User: How can a small binder cover exposed hydrophobic side chains while also satisfying the charges and backbone groups around them? That is the problem at this site, formed mostly by strands, on a CheW-like domain-containing protein from Bacillaceae.

Target: MDKYVIFRVEREQYAVSIAYVVSIEKMTEPTAVPHMPDYMAGVVRIRGELVPVLDMRELLYGRAIEETDQTRLIVAAVDGLSVAFIVDEAKEIADIEPEAIKPLQLMSAERTPYVVGMAAQADRLLTVLDPRVLFAHLDEAEEIREQVAAAQAAARAGETV

Starting minibinder, 77 residues: QPPIYEYRGYNYVYHLAPLPSGRVKVFVRIWEVGADEYGPDNNDFIVFEREADPDETEAERALRVGREAYARLMAQR

This is the structural model for those sequences.
């Protein structure tokens, strides 16, 4: 039994292994970064670190998330970087048997390598994601890493007044 | 179905995940007693790490987790 955070983007339910999850935060307004892709909502400060914020609805469905009281940031560790994913709702933590996760068909798997598979559980269908693969396959991944590092360095310099 | 605990007017369930360091990551879902469990204002997640304590009973762990989750929840508000 492995444990997953269950969340919603648009009308679909997703799961991410808790092994990757650093925190789940209420939505705060990101500071915009100019000349970044539409799915990059900006940066926020979480526990003293500047963290890039990616809009999952924009990334997966091509339209910006509409903030509500249920909107959350799921902060995940992705290869030495924390990244916050805006989701429509963070629902619960559930156990998913590894055998219950069914891989996608070959062509779908090629288009969405970050999808580990699909799991039917009780009365819901969950799309299981790997956030490290998701981030690594962004065209702008290296630029985002560089922008966050520069912003964090500037912020730390300002703290020693 | 994990057991539901109560601390200072909040219900909570928690999950443990071992870390490579030997520490334990704790995930807590916490909501007010008597509220709609899945209401937007009454369903929070608290994540933190702690040292494993081999002398700790299940009851002691649940109470300590609840205290820590409550303290972090109040600090966010």
């Amino acid at each position: 039994m492995d444990k997953y955070v269950i969340f919603r983007v648009e009308r679909e339910q997703y799961a991410v292994s808790i092994a990757y999850v650093v925190s789940i935060e209420k939505m705060t307004e990101p500071t915009a970064v100019p000349h970044m892709p539409d799915y990059m909502a900006g940066v926020v400060r979480i526990r003293g670190e500047l963290v890039p914020v990616l809009d999952m609805r924009e990334l997966l469905y091509g339209r910006a998330i509409e903030e509500t009281d249920q909107t959350r940031l799921i902060v995940a560790a992705v290869d030495g970087l924390s990244v916050a994913f805006i989701v429509d709702e963070a629902k619960e933590i559930a156990d998913i048997e590894p055998e219950a996760i069914k891989p996608l068909q070959l062509m779908s798997a090629e288009r969405t390598p970050y999808v580990v598979g699909m799991a039917a559980q009780a009365d819901r269908l969950l799309t299981v994601l790997d956030p490290r693969v998701l981030f690594a396959h962004l065209d702008e991944a290296e630029e985002i890493r560089e922008q966050v590092a520069a912003a964090q360095a500037a912020a730390r310099a300002g703290e020693t007044v | 179905q994990p057991p539901i605990y109560e601390y200072r007017g909040y219900n909570y369930v928690y999950h443990l995940a071992p870390l490579p360091s030997g520490r334990v990551k704790v995930f807590v879902r916490i909501w007010e007693v008597g509220a709609d469990e899945y209401g937007p204002d009454n369903n929070d997640f608290i994540v933190f790490e702690r040292e494993a304590d081999p002398d700790e009973t299940e009851a002691e762990r649940a109470l300590r987790v609840g205290r820590e989750a409550y303290a972090r929840l109040m600090a966010q508000r």

Advisor: It needs complementary shape and chemistry, since burying hydrophobic surface pays but burying an unpartnered polar group costs. All structures and binding effects here are computed rather than measured.

User: Is Arg72Lys + Arg77Ile in the binder favourable or unfavourable for binding?

Advisor: Unfavourable, by prediction. The binder's helical Arg72 lies near the like-charged target Arg47, and lysine keeps that charge. Binder loop residue Arg77 has no steady contact. The candidate cannot be placed reliably, and the old contacts do not explain the decline.

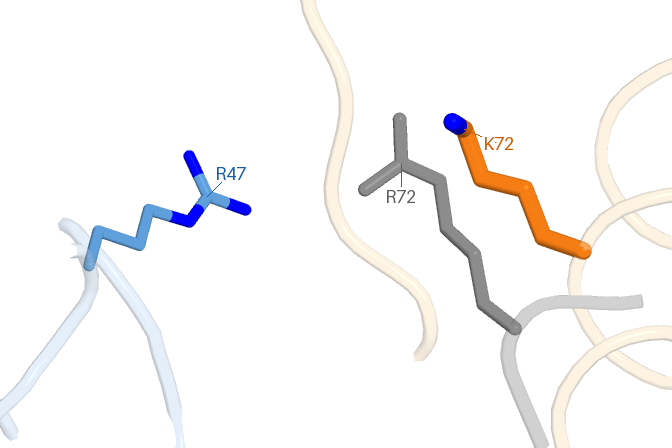
Arg72Lys is shown near target Arg47, with the old side chain gray, the new one orange and the target residue blue. Dashes in these pictures mark polar contacts in a single prediction; the text follows the consensus of the predictions, so the two can differ.

User: What happens to binding when the binder carries Asn43Gln + Arg72Tyr?

Advisor: Predicted binding deteriorates. Binder loop residue Asn43 only grazes target Arg72 and Lys91. Tyrosine removes the positive charge near target Arg47, yet no dependable bound arrangement emerges, leaving the cause unclear.

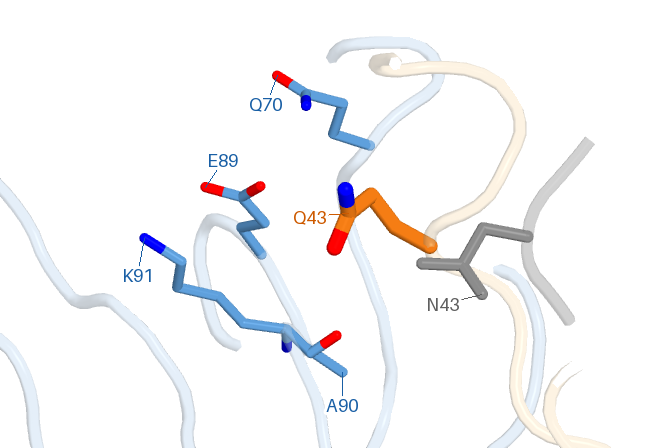
Asn43Gln is shown with target Gln70, Glu89, Ala90 and Lys91.

User: Would Pro40Thr + Asp41Ala be preferred over the starting design?

Advisor: Yes, it is predicted to bind far better and becomes the running best. In the binder's loop, Pro40 rested against target Gln70, while Asp41 sat near the like-charged target Asp69. Now Thr40 hydrogen-bonds to target Gln70 and Glu89, Ala41 packs against target Asp69, and both form backbone hydrogen bonds with target Arg72. Added hydrogen bonding and relief of repulsion plausibly both help, though their shares cannot be separated.

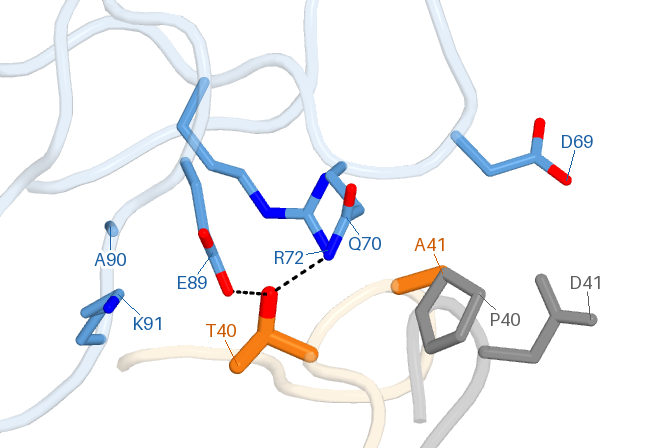
Pro40Thr + Asp41Ala is shown with target Asp69, Gln70, Arg72 and Glu89.

User: How would you characterise the impact of Ala41Asn + Asp44Tyr on the bound state?

Advisor: The modelled bound state is greatly destabilised. Tyrosine cannot keep the salt bridge from Asp44, on the binder's fourth strand, to target Lys26, and asparagine may crowd the loop beside target Asp69. The new contacts are uncertain.

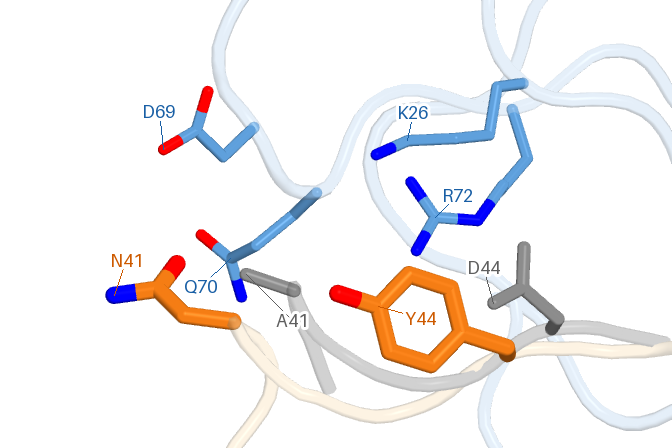
Ala41Asn + Asp44Tyr is shown with target Lys26, Asp69, Gln70 and Arg72.

User: Is Arg29Trp + Val47Trp favourable or unfavourable?

Advisor: Strongly unfavourable, by prediction. Arg29, on the binder's third strand, brushes target Lys91 and Glu92, while Val47, on its fourth, sits against target Ser23. Two bulky indoles may not fit here, but there is no trustworthy structure to confirm it.

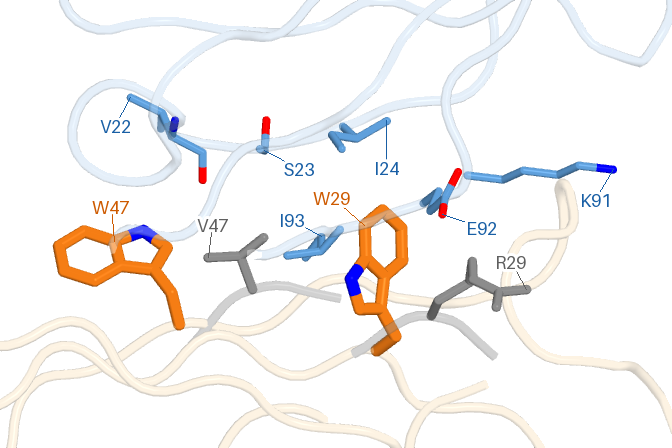
Arg29Trp + Val47Trp is shown with target Ser23, Lys91 and Glu92.

User: What happens to binding with Lys25Tyr + Phe27Lys?

Advisor: It is expected to deteriorate sharply. On the binder's third strand, Lys25 hydrogen-bonds to the backbone of target Ile18 and Val21, and Phe27 covers target Ile18, Val21 and Ile93. The candidate's placement is unresolved, but it plausibly loses those bonds and puts a charge on hydrophobic surface.

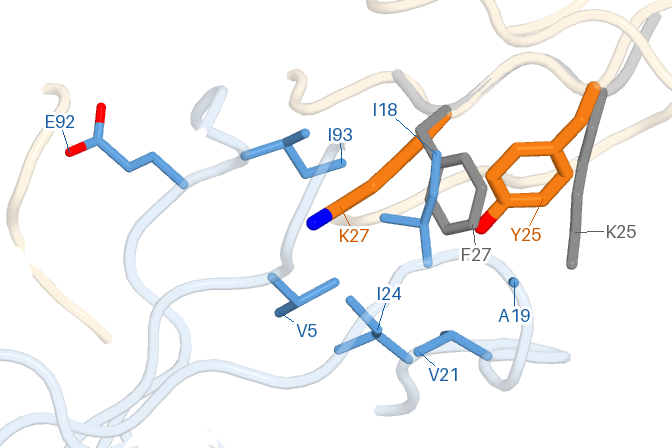
Lys25Tyr + Phe27Lys is overlaid on the earlier pose beside target Ile18, Val21 and Ile93.

User: Would His15Phe + Phe45Leu be preferred over the running best?

Advisor: No, the running best is predicted to bind far better. His15, on the binder's second strand, lies against target Lys3 and Ile93, and Phe45, on its fourth, against target Ile24 and Ala90. The new contacts are unclear, but phenylalanine lacks histidine's polarity, and leucine may cover too little surface.

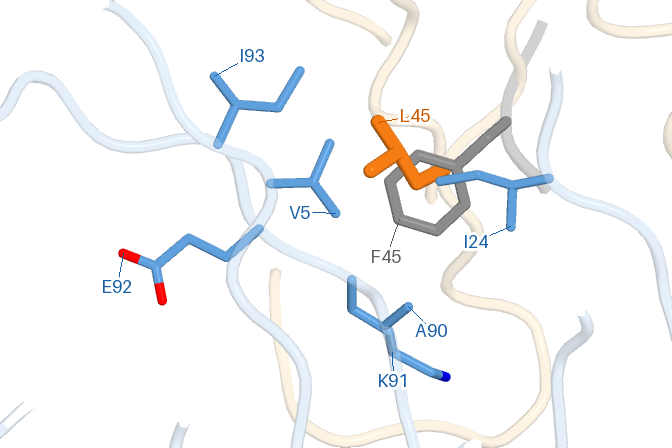
Phe45Leu is shown with target Ile24, Ala90 and their neighbours.

User: How does Ala41Trp + Asp44Gln affect the bound state?

Advisor: It is greatly destabilised in the model, with no reliable docking. Neutral glutamine gives up the salt bridge to target Lys26, and tryptophan may be too large for alanine's place against target Asp69.

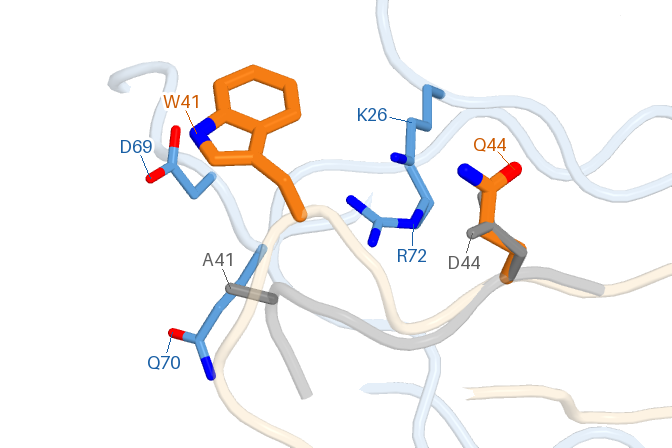
Ala41Trp + Asp44Gln is overlaid on the earlier pose beside target Lys26, Asp69 and Arg72.

User: State whether His15Asn + Asn43Glu is favourable or unfavourable.

Advisor: Strongly unfavourable, as computed. The binder loses the ring that meets target Lys3 and Ile93. It also gains a charge at position 43, which in the running best makes a backbone hydrogen bond with target Arg72. With the geometry uncertain, either could be responsible.

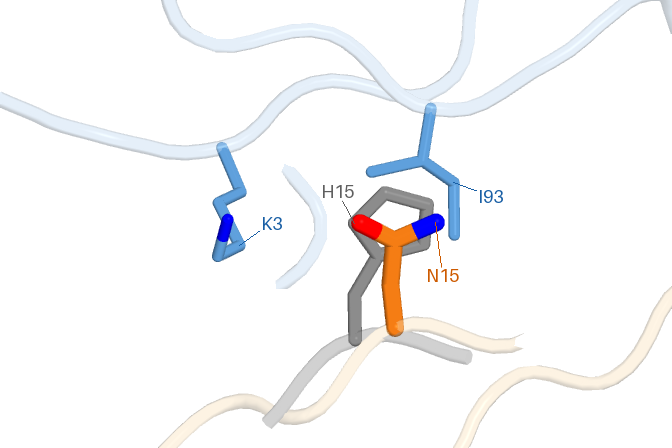
His15Asn is shown with target Lys3 and Ile93.

User: What happens when the binder carries Ala41Trp + Phe45Arg?

Advisor: Predicted binding deteriorates severely, and no convincing complex forms. Arginine brings charge to where phenylalanine met the nonpolar target Ile24 and Ala90, while tryptophan may disturb the loop's backbone bond to target Arg72.

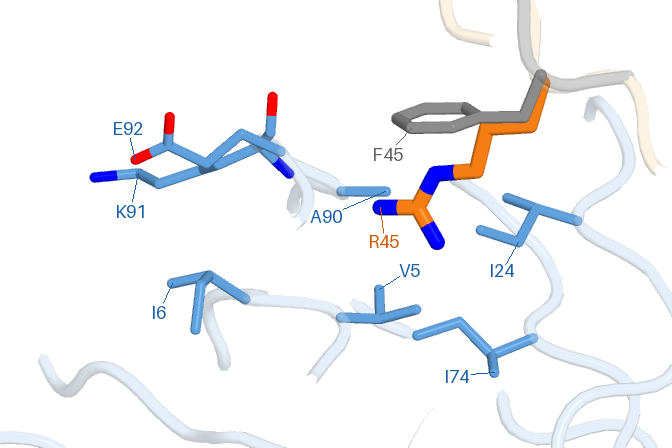
Phe45Arg is overlaid on the earlier pose among target residues including Ile24 and Ala90.

User: Would Arg29Asn + Ala41Glu be preferred for engaging the target?

Advisor: No, the running best is expected to bind far better. Glutamate returns a negative charge to the loop near target Asp69, and the shorter asparagine may not reach target Lys91 and Glu92. Repulsion is a reasonable inference, although the candidate has no settled position.

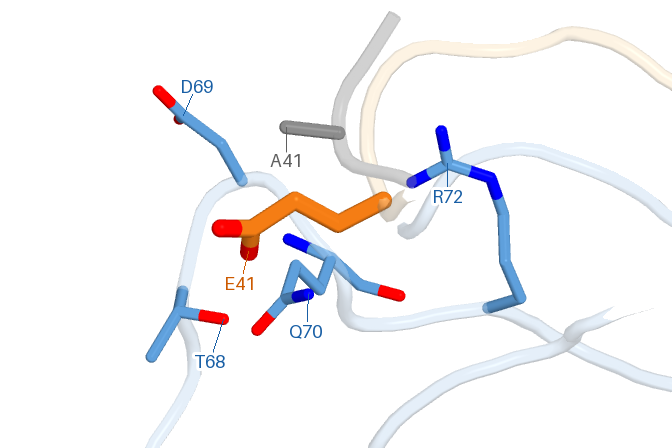
Ala41Glu is overlaid on the earlier pose beside target Asp69, Gln70 and Arg72.

User: What is the impact of Phe27Lys + Asn43Tyr on the bound state?

Advisor: The computed bound state is greatly destabilised and poorly defined. Lysine again replaces the ring covering target Ile18, Val21 and Ile93, a likely mismatch. Tyrosine also adds bulk to the loop near target Arg72, so neither mutation is isolated.

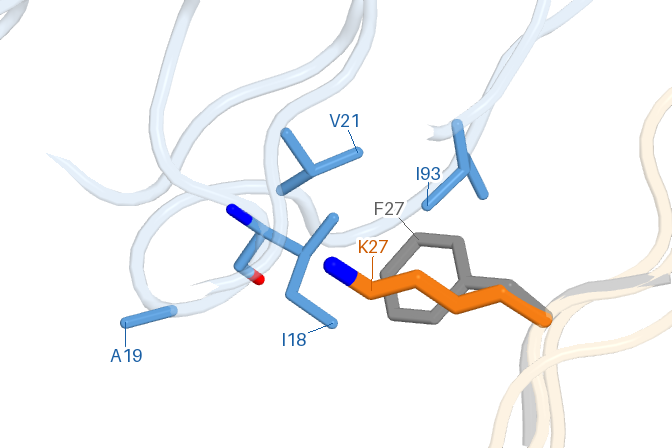
Phe27Lys is overlaid on the earlier pose beside target Ile18, Val21 and Ile93.

User: Is Lys25Met + Arg29Tyr favourable or unfavourable?

Advisor: The prediction is strongly unfavourable, with no dependable placement. Methionine resembles lysine in shape but lacks the amino group that can bond to the backbone of target Ile18 and Val21. Tyrosine also removes a positive charge near target Glu92.

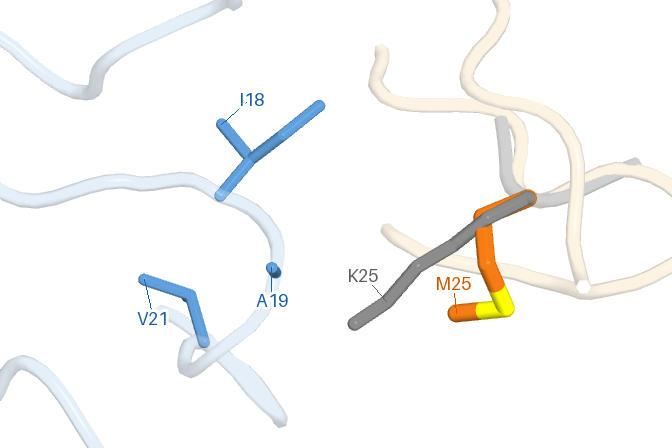
Lys25Met is overlaid on the earlier pose beside target Ile18, Ala19 and Val21.

User: What happens to binding with Lys25Gln + Arg29Tyr?

Advisor: Modelled binding deteriorates sharply, and the new contacts are unresolved. Glutamine could donate hydrogen bonds to the target backbone but is shorter than lysine and neutral. That may matter, though the Arg29Tyr shared with the previous candidate could also explain both results.

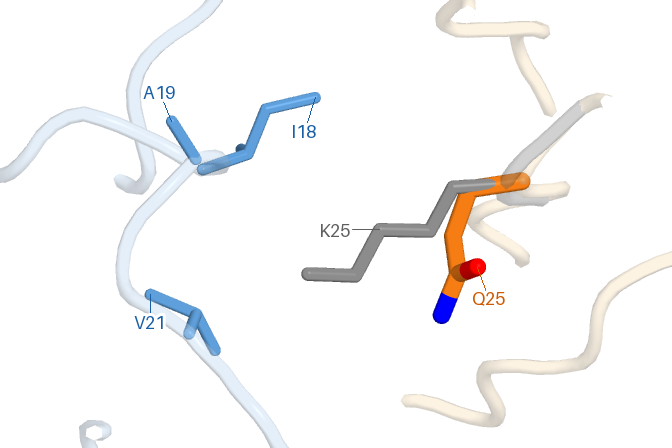
Lys25Gln is overlaid on the earlier pose beside target Ile18, Ala19 and Val21.

User: Would Asp44Asn + Phe45Leu be preferred over the running best?

Advisor: No, its predicted binding is far worse and its placement uncertain. Asparagine keeps aspartate's shape without the charge that pairs with target Lys26, and leucine offers target Ile24 and Ala90 less surface.

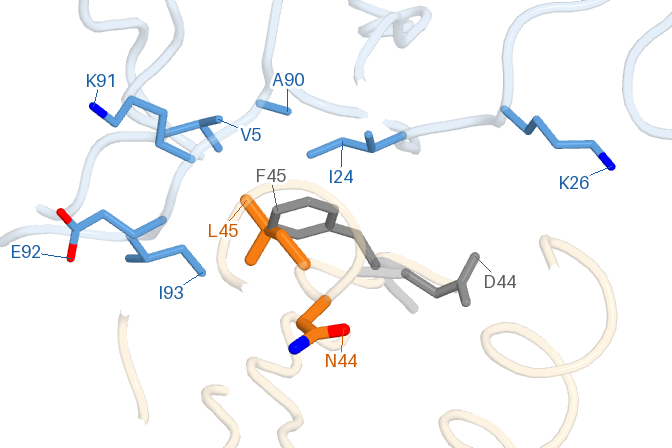
Asp44Asn + Phe45Leu is shown with target Ile24, Lys26 and Ala90.

User: How would you characterise the impact of Asn43Gln + Phe45Trp?

Advisor: The modelled bound state is greatly stabilised, making this the running best. Binder Gln43 retains the backbone hydrogen bond with target Arg72. Binder Trp45 keeps phenylalanine's contacts with target Ile24 and Ala90 and extends over target Lys91, Glu92 and Ile93. The broader ring is a plausible explanation, but a contribution from glutamine cannot be excluded.

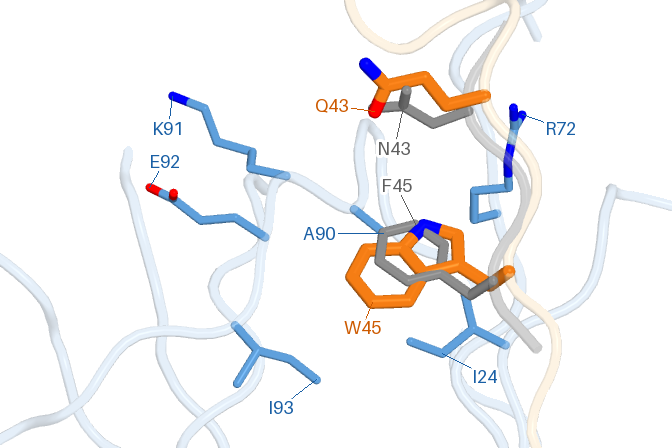
Asn43Gln + Phe45Trp is shown with target Ile24, Arg72 and Ala90 through Ile93.

User: Is Gln43Tyr + Val65Ile favourable or unfavourable?

Advisor: Strongly unfavourable, by prediction. Binder Tyr43 keeps the backbone bond with target Arg72, and the binder's helical position 65 has no steady contact before or after. However, binder Thr40 loses its hydrogen bonds with target Gln70, Arg72 and Glu89. New bonds from binder Asn42 to target Arg72, and from binder Trp45 to the backbone of target Ala90, apparently do not compensate.

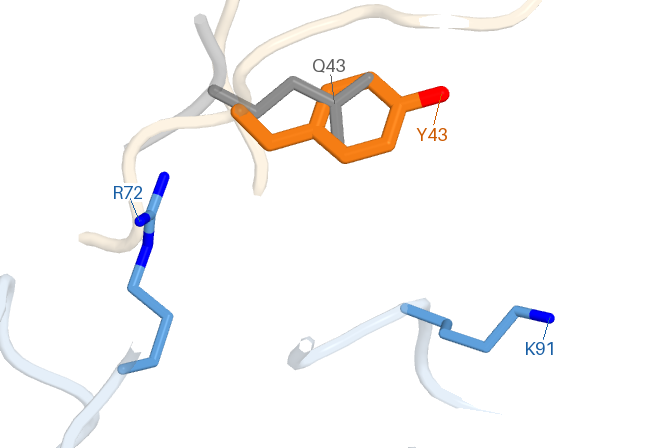
Gln43Tyr is shown with target Arg72 and Lys91.

User: What happens to binding with Ala17Leu + Gly39Asp?

Advisor: Predicted binding improves, and this becomes the running best. On the binder's second strand, Leu17 meets target Ile18 as alanine did, perhaps with fuller hydrophobic contact. In the binder's loop, Asp39 just grazes target Gln70, where glycine had no steady contact. Neither can be credited alone.

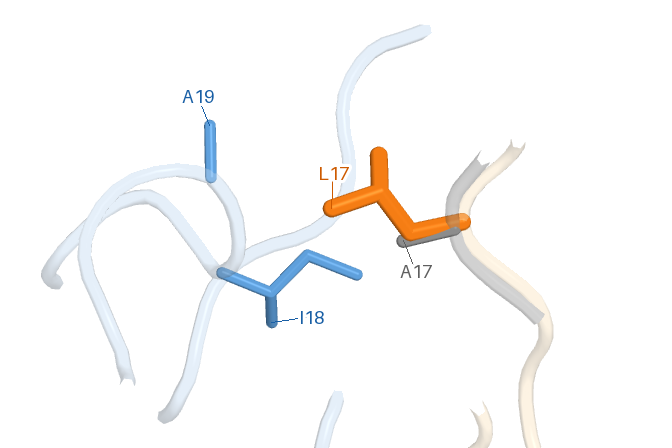
Ala17Leu is shown with target Ile18 and Ala19.

User: Would His15Trp + Arg29His be preferred over the running best?

Advisor: No, the running best is predicted to bind far better. Binder Trp15 still meets target Lys3 and Ile93, but His29 only skims target Lys91, whereas Arg29 in the running best packs against target Glu92. Binder Ala41 also loses its backbone bond with target Arg72, and binder Trp45 its contact with target Lys91, suggesting a wider shift.

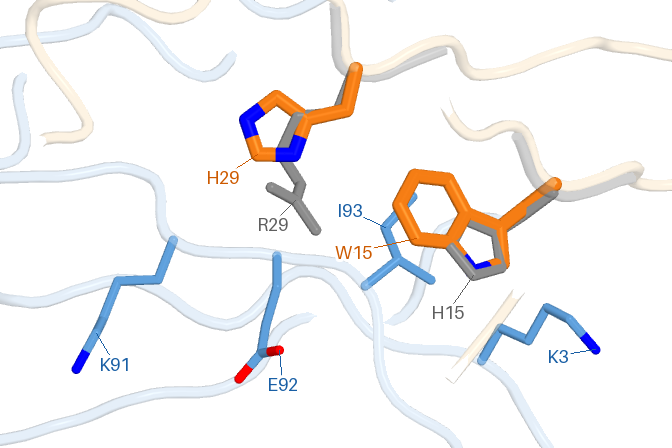
His15Trp + Arg29His is shown with target Lys3, Lys91, Glu92 and Ile93.

User: Which candidate ranks best overall?

Advisor: The one carrying Ala17Leu + Gly39Asp + Pro40Thr + Asp41Ala + Asn43Gln + Phe45Trp. It is predicted to bind far better than the start, with a confidently modelled interface.

Its sequence: QPPIYEYRGYNYVYHLLPLPSGRVKVFVRIWEVGADEYDTANQDWIVFEREADPDETEAERALRVGREAYARLMAQR

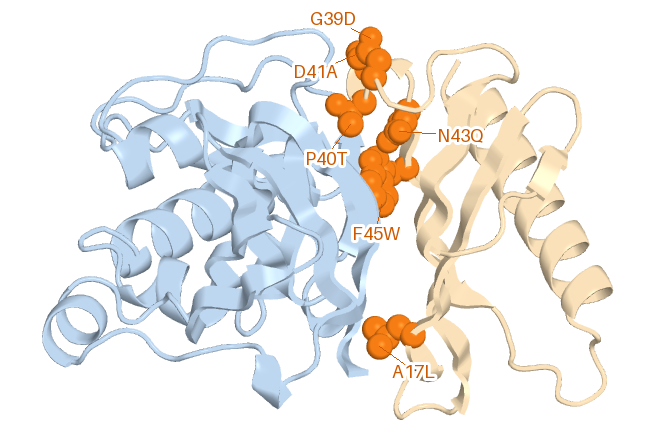
The final complex is shown with the target pale blue, the binder pale orange and the side chains that differ from the start as orange spheres.

User: What does this target want from a binder?

Advisor: The predictions favour broad hydrophobic coverage from the binder's strands: tryptophan at 45 over target Ile24 and Ala90 through Ile93, phenylalanine at 27 over target Ile18, Val21 and Ile93, and leucine at 17 against target Ile18. Binder His15, Arg29 and Val47 add further packing.

They also favour specific polar partners: binder Lys25 for the backbone of target Val21, binder Asp44 for target Lys26, and binder Thr40 for target Gln70 and Glu89. In the same loop as Thr40, a small alanine at 41 and glutamine at 43 accompany backbone bonding to target Arg72.

Because the mutations come in pairs, each preference is an inference. The predictions argue against acidic or bulky residues at binder position 41, tyrosine at 43, positive charge at 27 or 45, a smaller side chain at 45, and losing the charge at 25, 29 or 44.